Designing a nanobody against a heavy metal-responsive transcriptional regulator

The target, a heavy metal-responsive transcriptional regulator from Pseudonocardia: MRIGQLAARTGVRVRTIRFYEQAGLLPAPERTPGGLREYDEEAVTRLRFTRSAQSLGLSLAQIAEVLRVRDQQGPPCEHVTELIENHIETVEAKIGDLVALRDDLRARVPQGARPDPGRCRGGQVCYLIEDPSEAHAE

The starting nanobody: QVQLVESGGGLVQPGGSLRLSCAASGFLFFLYAMNWYRQVPGQGLEWVTSITDSGSTYYADSVKGRFTVSRDNPKSTVSLQMNSLKPEDTGVYYCMAEFGLDIDEFHWGQGTQVTVSS

Structure prediction before any mutation:
Amino acid sequence: MRIGQLAARTGVRVRTIRFYEQAGLLPAPERTPGGLREYDEEAVTRLRFTRSAQSLGLSLAQIAEVLRVRDQQGPPCEHVTELIENHIETVEAKIGDLVALRDDLRARVPQGARPDPGRCRGGQVCYLIEDPSEAHAE
Amino acid sequence: QVQLVESGGGLVQPGGSLRLSCAASGFLFFLYAMNWYRQVPGQGLEWVTSITDSGSTYYADSVKGRFTVSRDNPKSTVSLQMNSLKPEDTGVYYCMAEFGLDIDEFHWGQGTQVTVSS
Repeated sequence: MRIGQLAARTGVRVRTIRFYEQAGLLPAPERTPGGLREYDEEAVTRLRFTRSAQSLGLSLAQIAEVLRVRDQQGPPCEHVTELIENHIETVEAKIGDLVALRDDLRARVPQGARPDPGRCRGGQVCYLIEDPSEAHAE
Repeated sequence: QVQLVESGGGLVQPGGSLRLSCAASGFLFFLYAMNWYRQVPGQGLEWVTSITDSGSTYYADSVKGRFTVSRDNPKSTVSLQMNSLKPEDTGVYYCMAEFGLDIDEFHWGQGTQVTVSS
């Protein structure tokens, strides 16, 4: 099939498919006698997997490694299981960091008081962002 | 405004070393995988290495064992230590952040030139 049909079947934009070839997620396609790229059902399989894995937050490098394991060793189920387990730990760490960010933002908002622009030093736009220690001085 | 700024490129002899740095700003750096790509003269973009948000590293076969990628989340920086450099490592090295699913959502730096020549 041509790249336009591949894009339509997978929901992946043509520019992104070409980038995935450069990034190692797709092998170089066969060429027609006229020199046009020709893709097979394997390309559909790889792109659908790539999109599903990206939706889970996996990076392109992780996805390429899974596909490489599959290409060399067959179904990559054990490798993917380990990857998912490690990714859960990563997601838990991100949740902790986002909670810390939320708490920092809350601490910068003056409770029951108006911001005091007189606390801004020369060379600053706003102390609530640039100098959080000043936000707590009330 | 999202910015990625590469530095540390230069001219080096074969067998030499360089350390590249990518300074990131304008986004929550710790949430994103970071990548190094290179534009080789007369060829397209080539993936070099990636480091996930959790610090897992991945390398192209051509650089494995010679290059080491690292990140410093508090400083919002990615570093690439390049050892045992070869003429074929010559190119413009780009730092890239994967912001979304499609290439239009990836953010690229302006690049730093690495030249390996005697």

The site is mostly helical. The binder's CDR1 loop lies near target Lys94 and Asp97, CDR2 reaches target Gln62 and Thr90, and CDR3 meets target Arg13, Arg15, Phe19 and Leu60. Residues are numbered sequentially along each chain, not by an antibody scheme. All structures and outcomes here are computed predictions, judged at the interface rather than measured. Each trial mutates the best binder so far, called the parent sequence.

Problem: What happens on changing threonine 52 to glutamine in CDR2, with glutamate 98 to phenylalanine and leucine 101 to aspartate in CDR3?

Solution: Predicted binding is much weaker. In the parent sequence, Thr52 rests against target Gln62, Glu98 hydrogen-bonds to the backbone of target Leu60, and Leu101 leans on target Gln54. A phenylalanine side chain cannot make that hydrogen bond, but without a reliable pose the cause is uncertain.

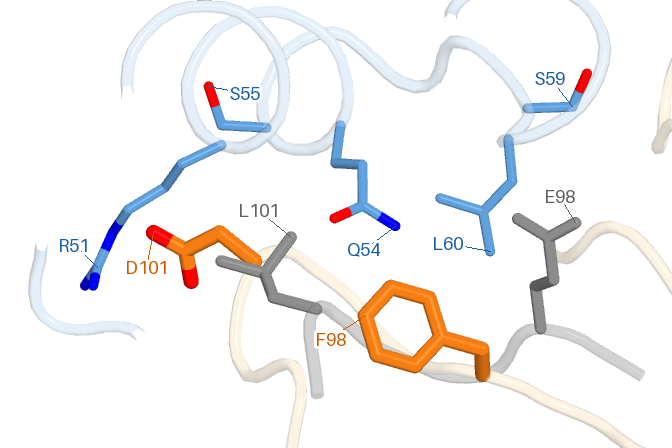
Leucine 101 to aspartate and glutamate 98 to phenylalanine near target Gln54 and Leu60, with old side chains gray, new ones orange and target residues blue. Each close-up shows one of several predicted models, with close polar atoms joined by dashes; a bond that most other predictions lack is treated as absent in the text.

Problem: How does CDR3 respond to leucine 101 to glycine with phenylalanine 106 to leucine?

Solution: The pair is predicted to impair binding. Both mutations shrink contacting side chains: binder Leu101 meets target Gln54, and binder Phe106 meets target Phe19 and Leu60. The variant cannot be placed confidently, so its contacts offer no explanation.

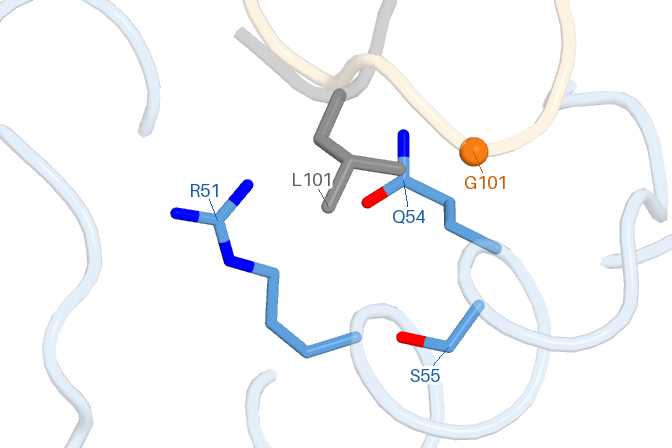
Leucine 101 to glycine, laid onto the parent pose near target Arg51, Gln54 and Ser55.

Problem: What if phenylalanine 106 to leucine comes with leucine 31 to phenylalanine in CDR1?

Solution: Predicted binding is about the same, and the parent sequence stays. Binder Phe31 keeps the contacts with target Lys94 and adds target Leu98, while binder Leu106 holds target Phe19 but loses target Leu60. Gains and losses may cancel.

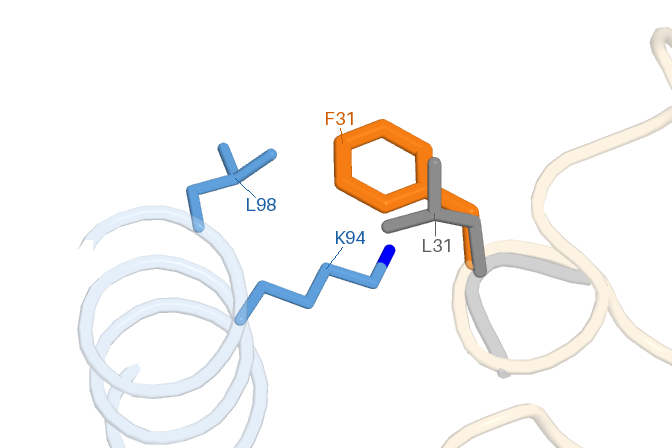
Leucine 31 to phenylalanine beside target Lys94 and Leu98.

Problem: What follows from tyrosine 58 to tryptophan in CDR2 and leucine 101 to isoleucine?

Solution: The variant is inferior by the score, and its pose is uncertain. Binder Tyr58 lies across target Ala61, Gln62 and Glu65, where a larger ring may fit poorly. Isoleucine, which branches next to the backbone, could also strain CDR3.

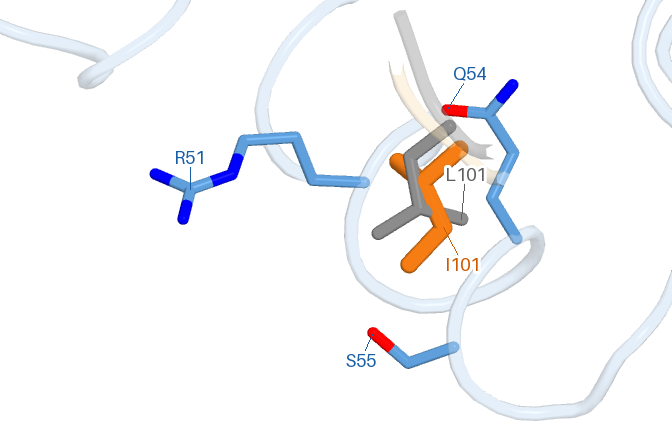
Leucine 101 to isoleucine beside target Arg51, Gln54 and Ser55.

Problem: How do leucine 28 to arginine and leucine 31 to phenylalanine in CDR1 fare with aspartate 53 to glutamate in CDR2?

Solution: They are predicted to improve binding, and all three enter the parent sequence. Binder position 28 trades a nonpolar contact with target Leu101 for a salt bridge to target Asp97. The Phe31 ring spreads over target Lys94, Asp97 and Leu98. The longer Glu53 keeps the salt bridge to target Lys94 and reaches target Thr90, although binder Ser54 loses its hydrogen bond there. Matching both charges on this helix plausibly helps, but no mutation is isolated.

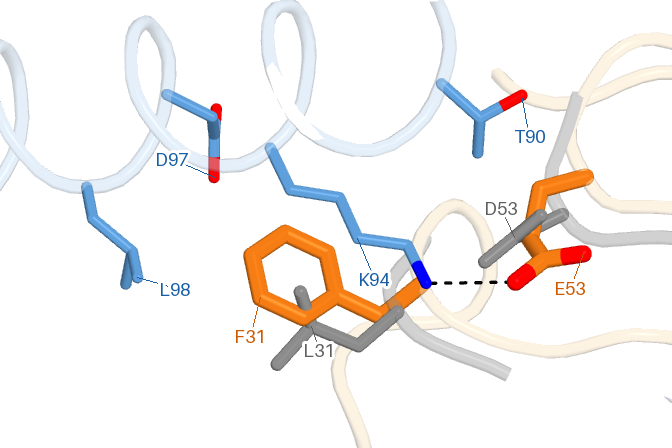
Leucine 31 to phenylalanine and aspartate 53 to glutamate beside target Thr90, Lys94, Asp97 and Leu98.

Problem: What comes of phenylalanine 31 to aspartate with leucine 101 to aspartate?

Solution: The variant is far less likely to bind, by the model, and has no dependable pose. Both mutations replace hydrophobic side chains with short acids, and binder Asp31 might be repelled by target Asp97.

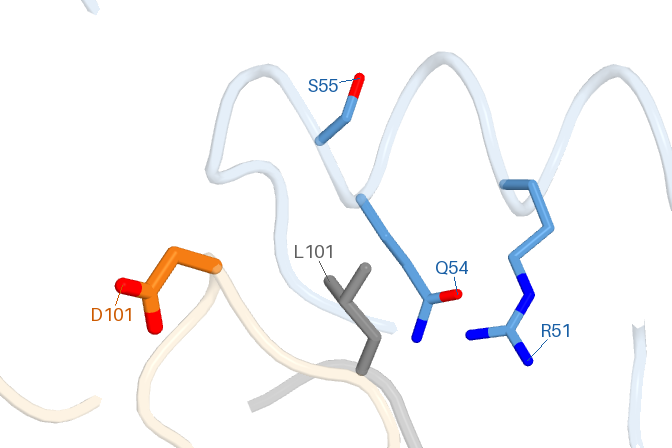
Leucine 101 to aspartate, laid onto the parent pose near target Arg51, Gln54 and Ser55.

Problem: Within CDR3, what do glutamate 98 to methionine, leucine 101 to tyrosine and aspartate 104 to serine do?

Solution: They are predicted to impair binding greatly. Binder Asp104 pairs with target Arg13 and Arg15, which neutral serine cannot do by charge, and methionine is a poor substitute for Glu98 in hydrogen bonding. These are plausible costs, though the new arrangement is unresolved.

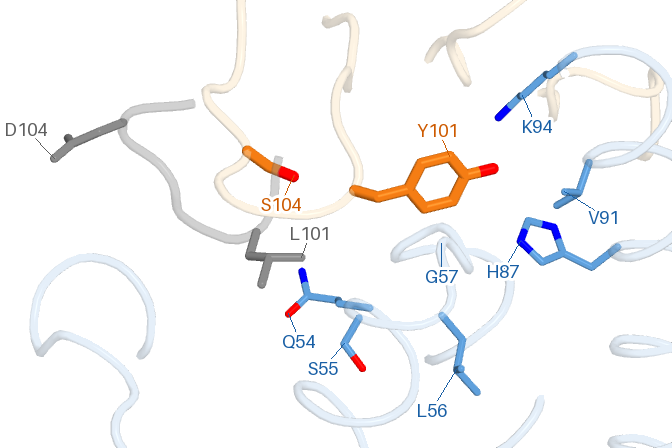
Leucine 101 to tyrosine and aspartate 104 to serine, laid onto the parent pose with target Gln54, Ser55 and His87.

Problem: And tyrosine 58 to serine with leucine 101 to tyrosine and, also in CDR3, isoleucine 103 to glutamine?

Solution: Predicted binding is much weaker. Serine removes the ring covering target Ala61, Gln62 and Glu65, while glutamine puts a polar group where binder Ile103 meets target Arg15 and Phe19. Lost packing may be responsible, but no trustworthy pose confirms it.

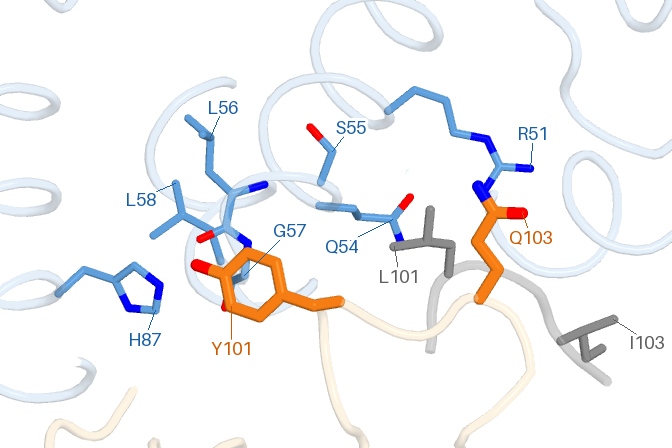
Leucine 101 to tyrosine and isoleucine 103 to glutamine, laid onto the parent pose with target Arg51, Gln54 and His87.

Problem: What is the effect of alanine 33 to proline in CDR1 with leucine 101 to glycine?

Solution: The variant is superior by the score and becomes the parent sequence. Binder Pro33 settles against target Ser59, which alanine only grazes. Binder Gly101 gives up target Gln54 and makes a backbone hydrogen bond to target Tyr20. Proline may stiffen CDR1 while glycine lets CDR3 adjust. The same glycine appears in an earlier, inferior pair, so its companions seem to matter.

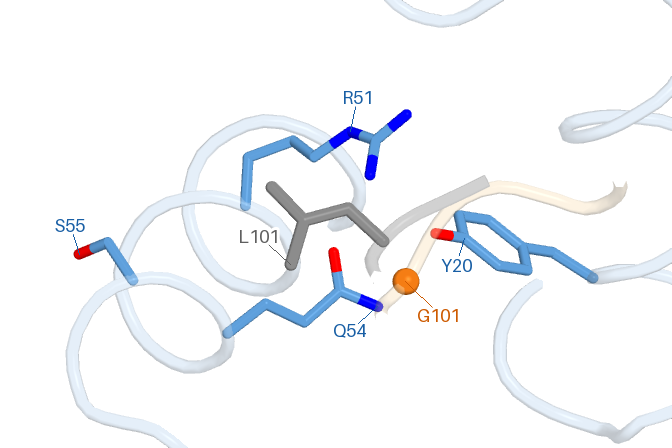
Leucine 101 to glycine beside target Tyr20, Arg51, Gln54 and Ser55.

Problem: How about arginine 28 to asparagine with serine 50 to aspartate in CDR2?

Solution: By the model, binding is far less likely, and no clear pose emerges. Asparagine cannot keep the salt bridge to target Asp97. Binder Ser50 only brushes target Ala61, and an acid there might be buried without a partner.

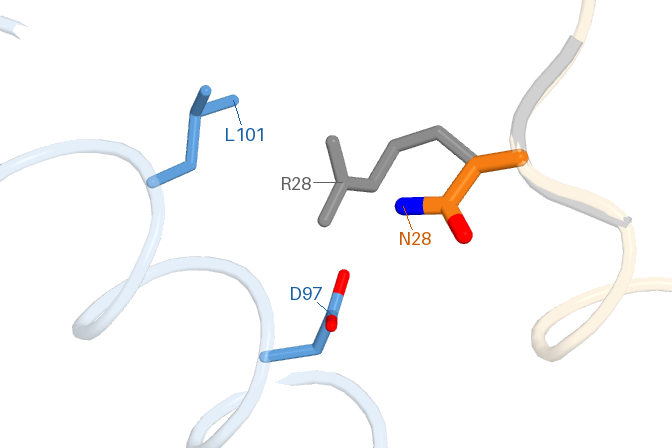
Arginine 28 to asparagine, laid onto the parent pose near target Asp97 and Leu101.

Problem: Within CDR2, what results from serine 54 to proline and tyrosine 58 to lysine?

Solution: The pair is far inferior by the score. Lysine might seem a match for target Glu65, but it sacrifices the flat ring, and proline could distort the loop near target Thr90. The placement is too uncertain to separate these ideas.

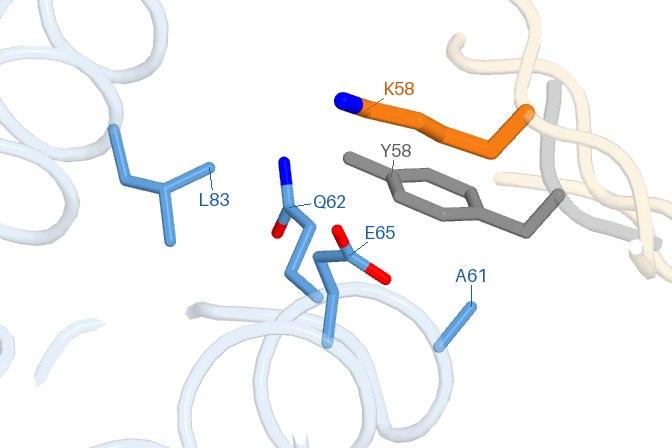
Tyrosine 58 to lysine beside target Ala61, Gln62, Glu65 and Leu83.

Problem: What do aspartate 102 to glycine and isoleucine 103 to tyrosine do in CDR3?

Solution: Predicted binding is far weaker, with no reliable structure. Glycine lacks the carboxylate that links binder Asp102 to target Arg13 and Thr16, and tyrosine may be too bulky beside target Phe19.

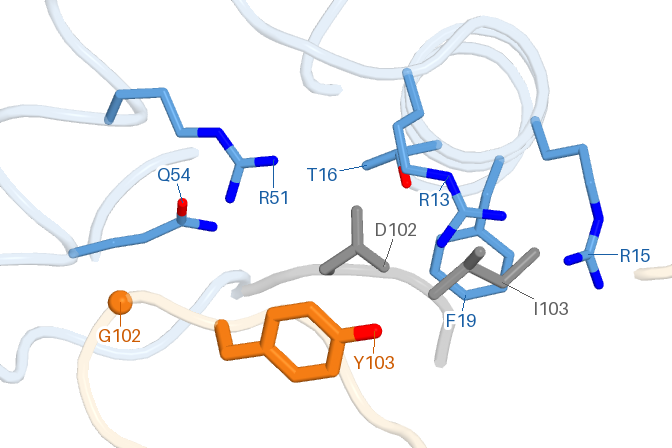
Isoleucine 103 to tyrosine and aspartate 102 to glycine, laid onto the parent pose near target Arg13, Arg15, Thr16 and Phe19.

Problem: What if threonine 52 to asparagine, glutamate 98 to glycine and glycine 101 to leucine come together?

Solution: They are predicted to impair binding severely. The pose is unclear, but glycine removes the side chain that meets target Ser59 and Leu60. Leucine at binder position 101 is tolerated in earlier parent sequences, which casts suspicion on the other two mutations.

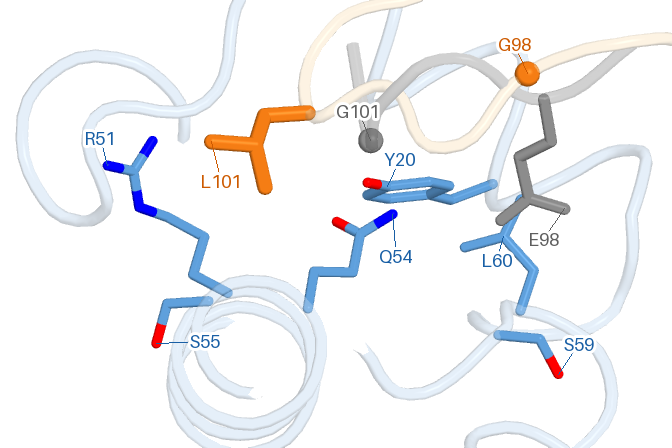
Glycine 101 to leucine and glutamate 98 to glycine beside target Tyr20, Gln54, Ser59 and Leu60.

Problem: How does threonine 52 to histidine fare with isoleucine 103 to glutamate?

Solution: The variant is less likely to bind, by the model. Binder His52 gains a hydrogen bond to target Gln62 and touches target Thr90. However, binder Glu103 keeps only its backbone bond to target Thr16, losing target Arg15 and Phe19, and binder Asp102 loses its salt bridge to target Arg13. Despite the nearby arginines, position 103 seems to need a hydrophobic side chain.

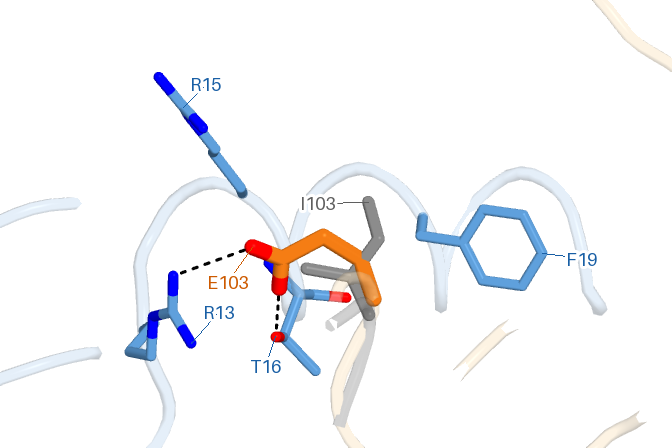
Isoleucine 103 to glutamate beside target Arg13, Arg15, Thr16 and Phe19.

Problem: What follows from serine 50 to threonine and glutamate 53 to isoleucine?

Solution: Predicted binding is much weaker. Binder Ile53 still touches target Thr90 and Lys94 but forms no salt bridge, and binder Thr52 leaves target Gln62. Binder Thr50 gains target Ala61, and framework Trp47 gains target Ala23, Leu25 and Ala61. The lost charge pair may outweigh these additions.

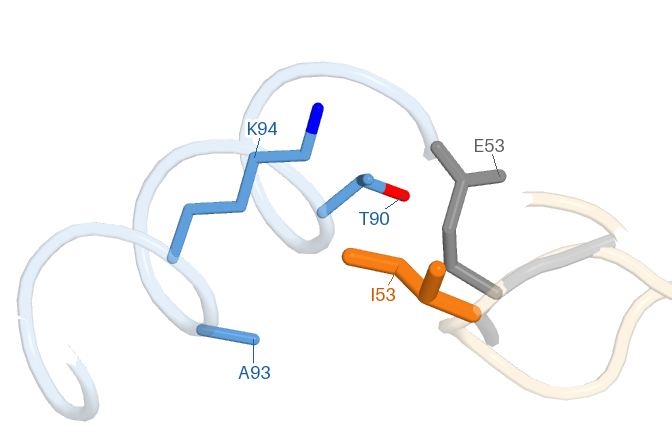
Glutamate 53 to isoleucine beside target Thr90, Ala93 and Lys94.

Problem: What comes of serine 54 to glycine with phenylalanine 106 to leucine?

Solution: Predicted binding is stronger, and both mutations join the parent sequence. Binder Gly54, like serine, only skims target Thr90, while binder Leu106 keeps target Phe19 and loses target Leu60. These contacts do not explain the gain. Binder Gly101 and Leu106, an inferior pair in the starting nanobody, now coexist, suggesting that the surrounding sequence matters.

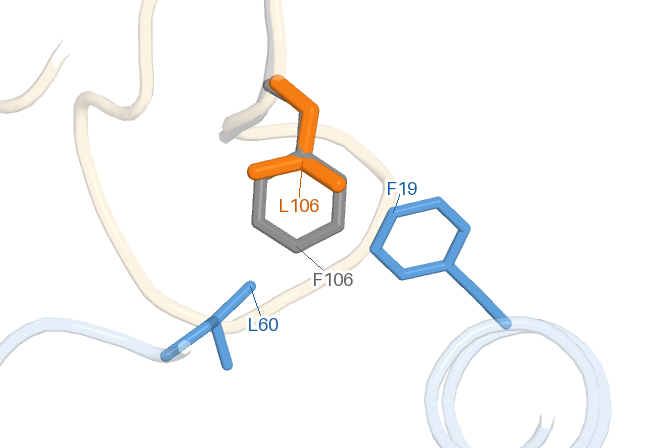
Phenylalanine 106 to leucine beside target Phe19 and Leu60.

Problem: What about phenylalanine 30 to arginine in CDR1, with aspartate 102 to tryptophan and leucine 106 to valine?

Solution: By the score this variant is far inferior, and its pose is doubtful. Arginine replaces a ring lying on target Ala93, Lys94 and Asp97, tryptophan cannot form the salt bridge to target Arg13, and valine may fall short of target Phe19. Any of these could contribute.

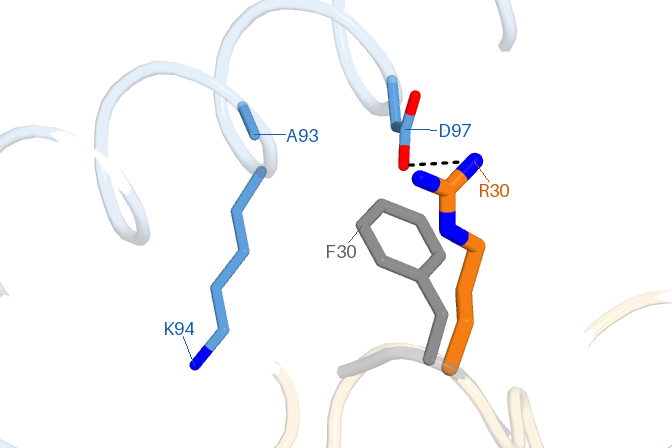
Phenylalanine 30 to arginine beside target Ala93, Lys94 and Asp97.

The best design overall: QVQLVESGGGLVQPGGSLRLSCAASGFRFFFYPMNWYRQVPGQGLEWVTSITEGGSTYYADSVKGRFTVSRDNPKSTVSLQMNSLKPEDTGVYYCMAEFGGDIDELHWGQGTQVTVSS

It carries Arg28, Phe31, Pro33, Glu53, Gly54, Gly101 and Leu106. Its predicted binding is much stronger than the starting nanobody's, and its interface is modelled with moderate confidence.

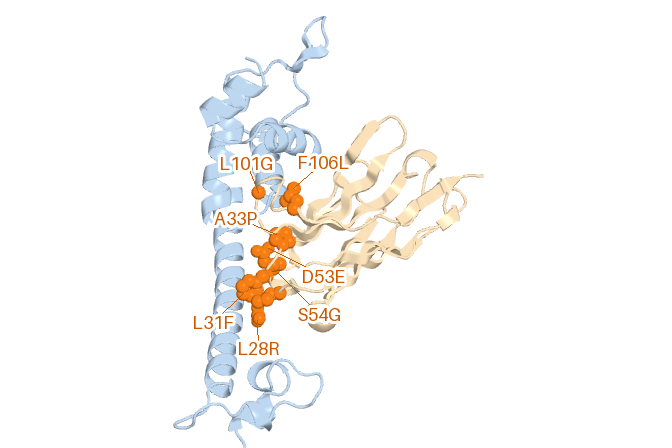
The whole final complex, with the target pale blue, the binder pale orange and side chains that differ from the start as orange spheres.

Because every trial combines mutations, preferences at single positions are inferences. The predictions favor a binder that matches the target's charges: Arg28 for target Asp97, Glu53 for target Lys94, and Asp102 and Asp104 for the patch formed by target Arg13 and Arg15. They also favor keeping binder Glu98 bonded to the backbone of target Leu60.

For packing, they favor aromatic Phe30 and Phe31 along the helix bearing target Lys94, Tyr58 across target Ala61, Gln62 and Glu65, and Ile103 and Leu106 joining framework Tyr37 and Trp108 around target Phe19. Binder Pro33, Gly54 and Gly101 suit this particular background. The predictions argue against removing the salt bridges or Glu98, and against replacing packing side chains with polar or charged ones, even when an opposite charge lies close by on the target.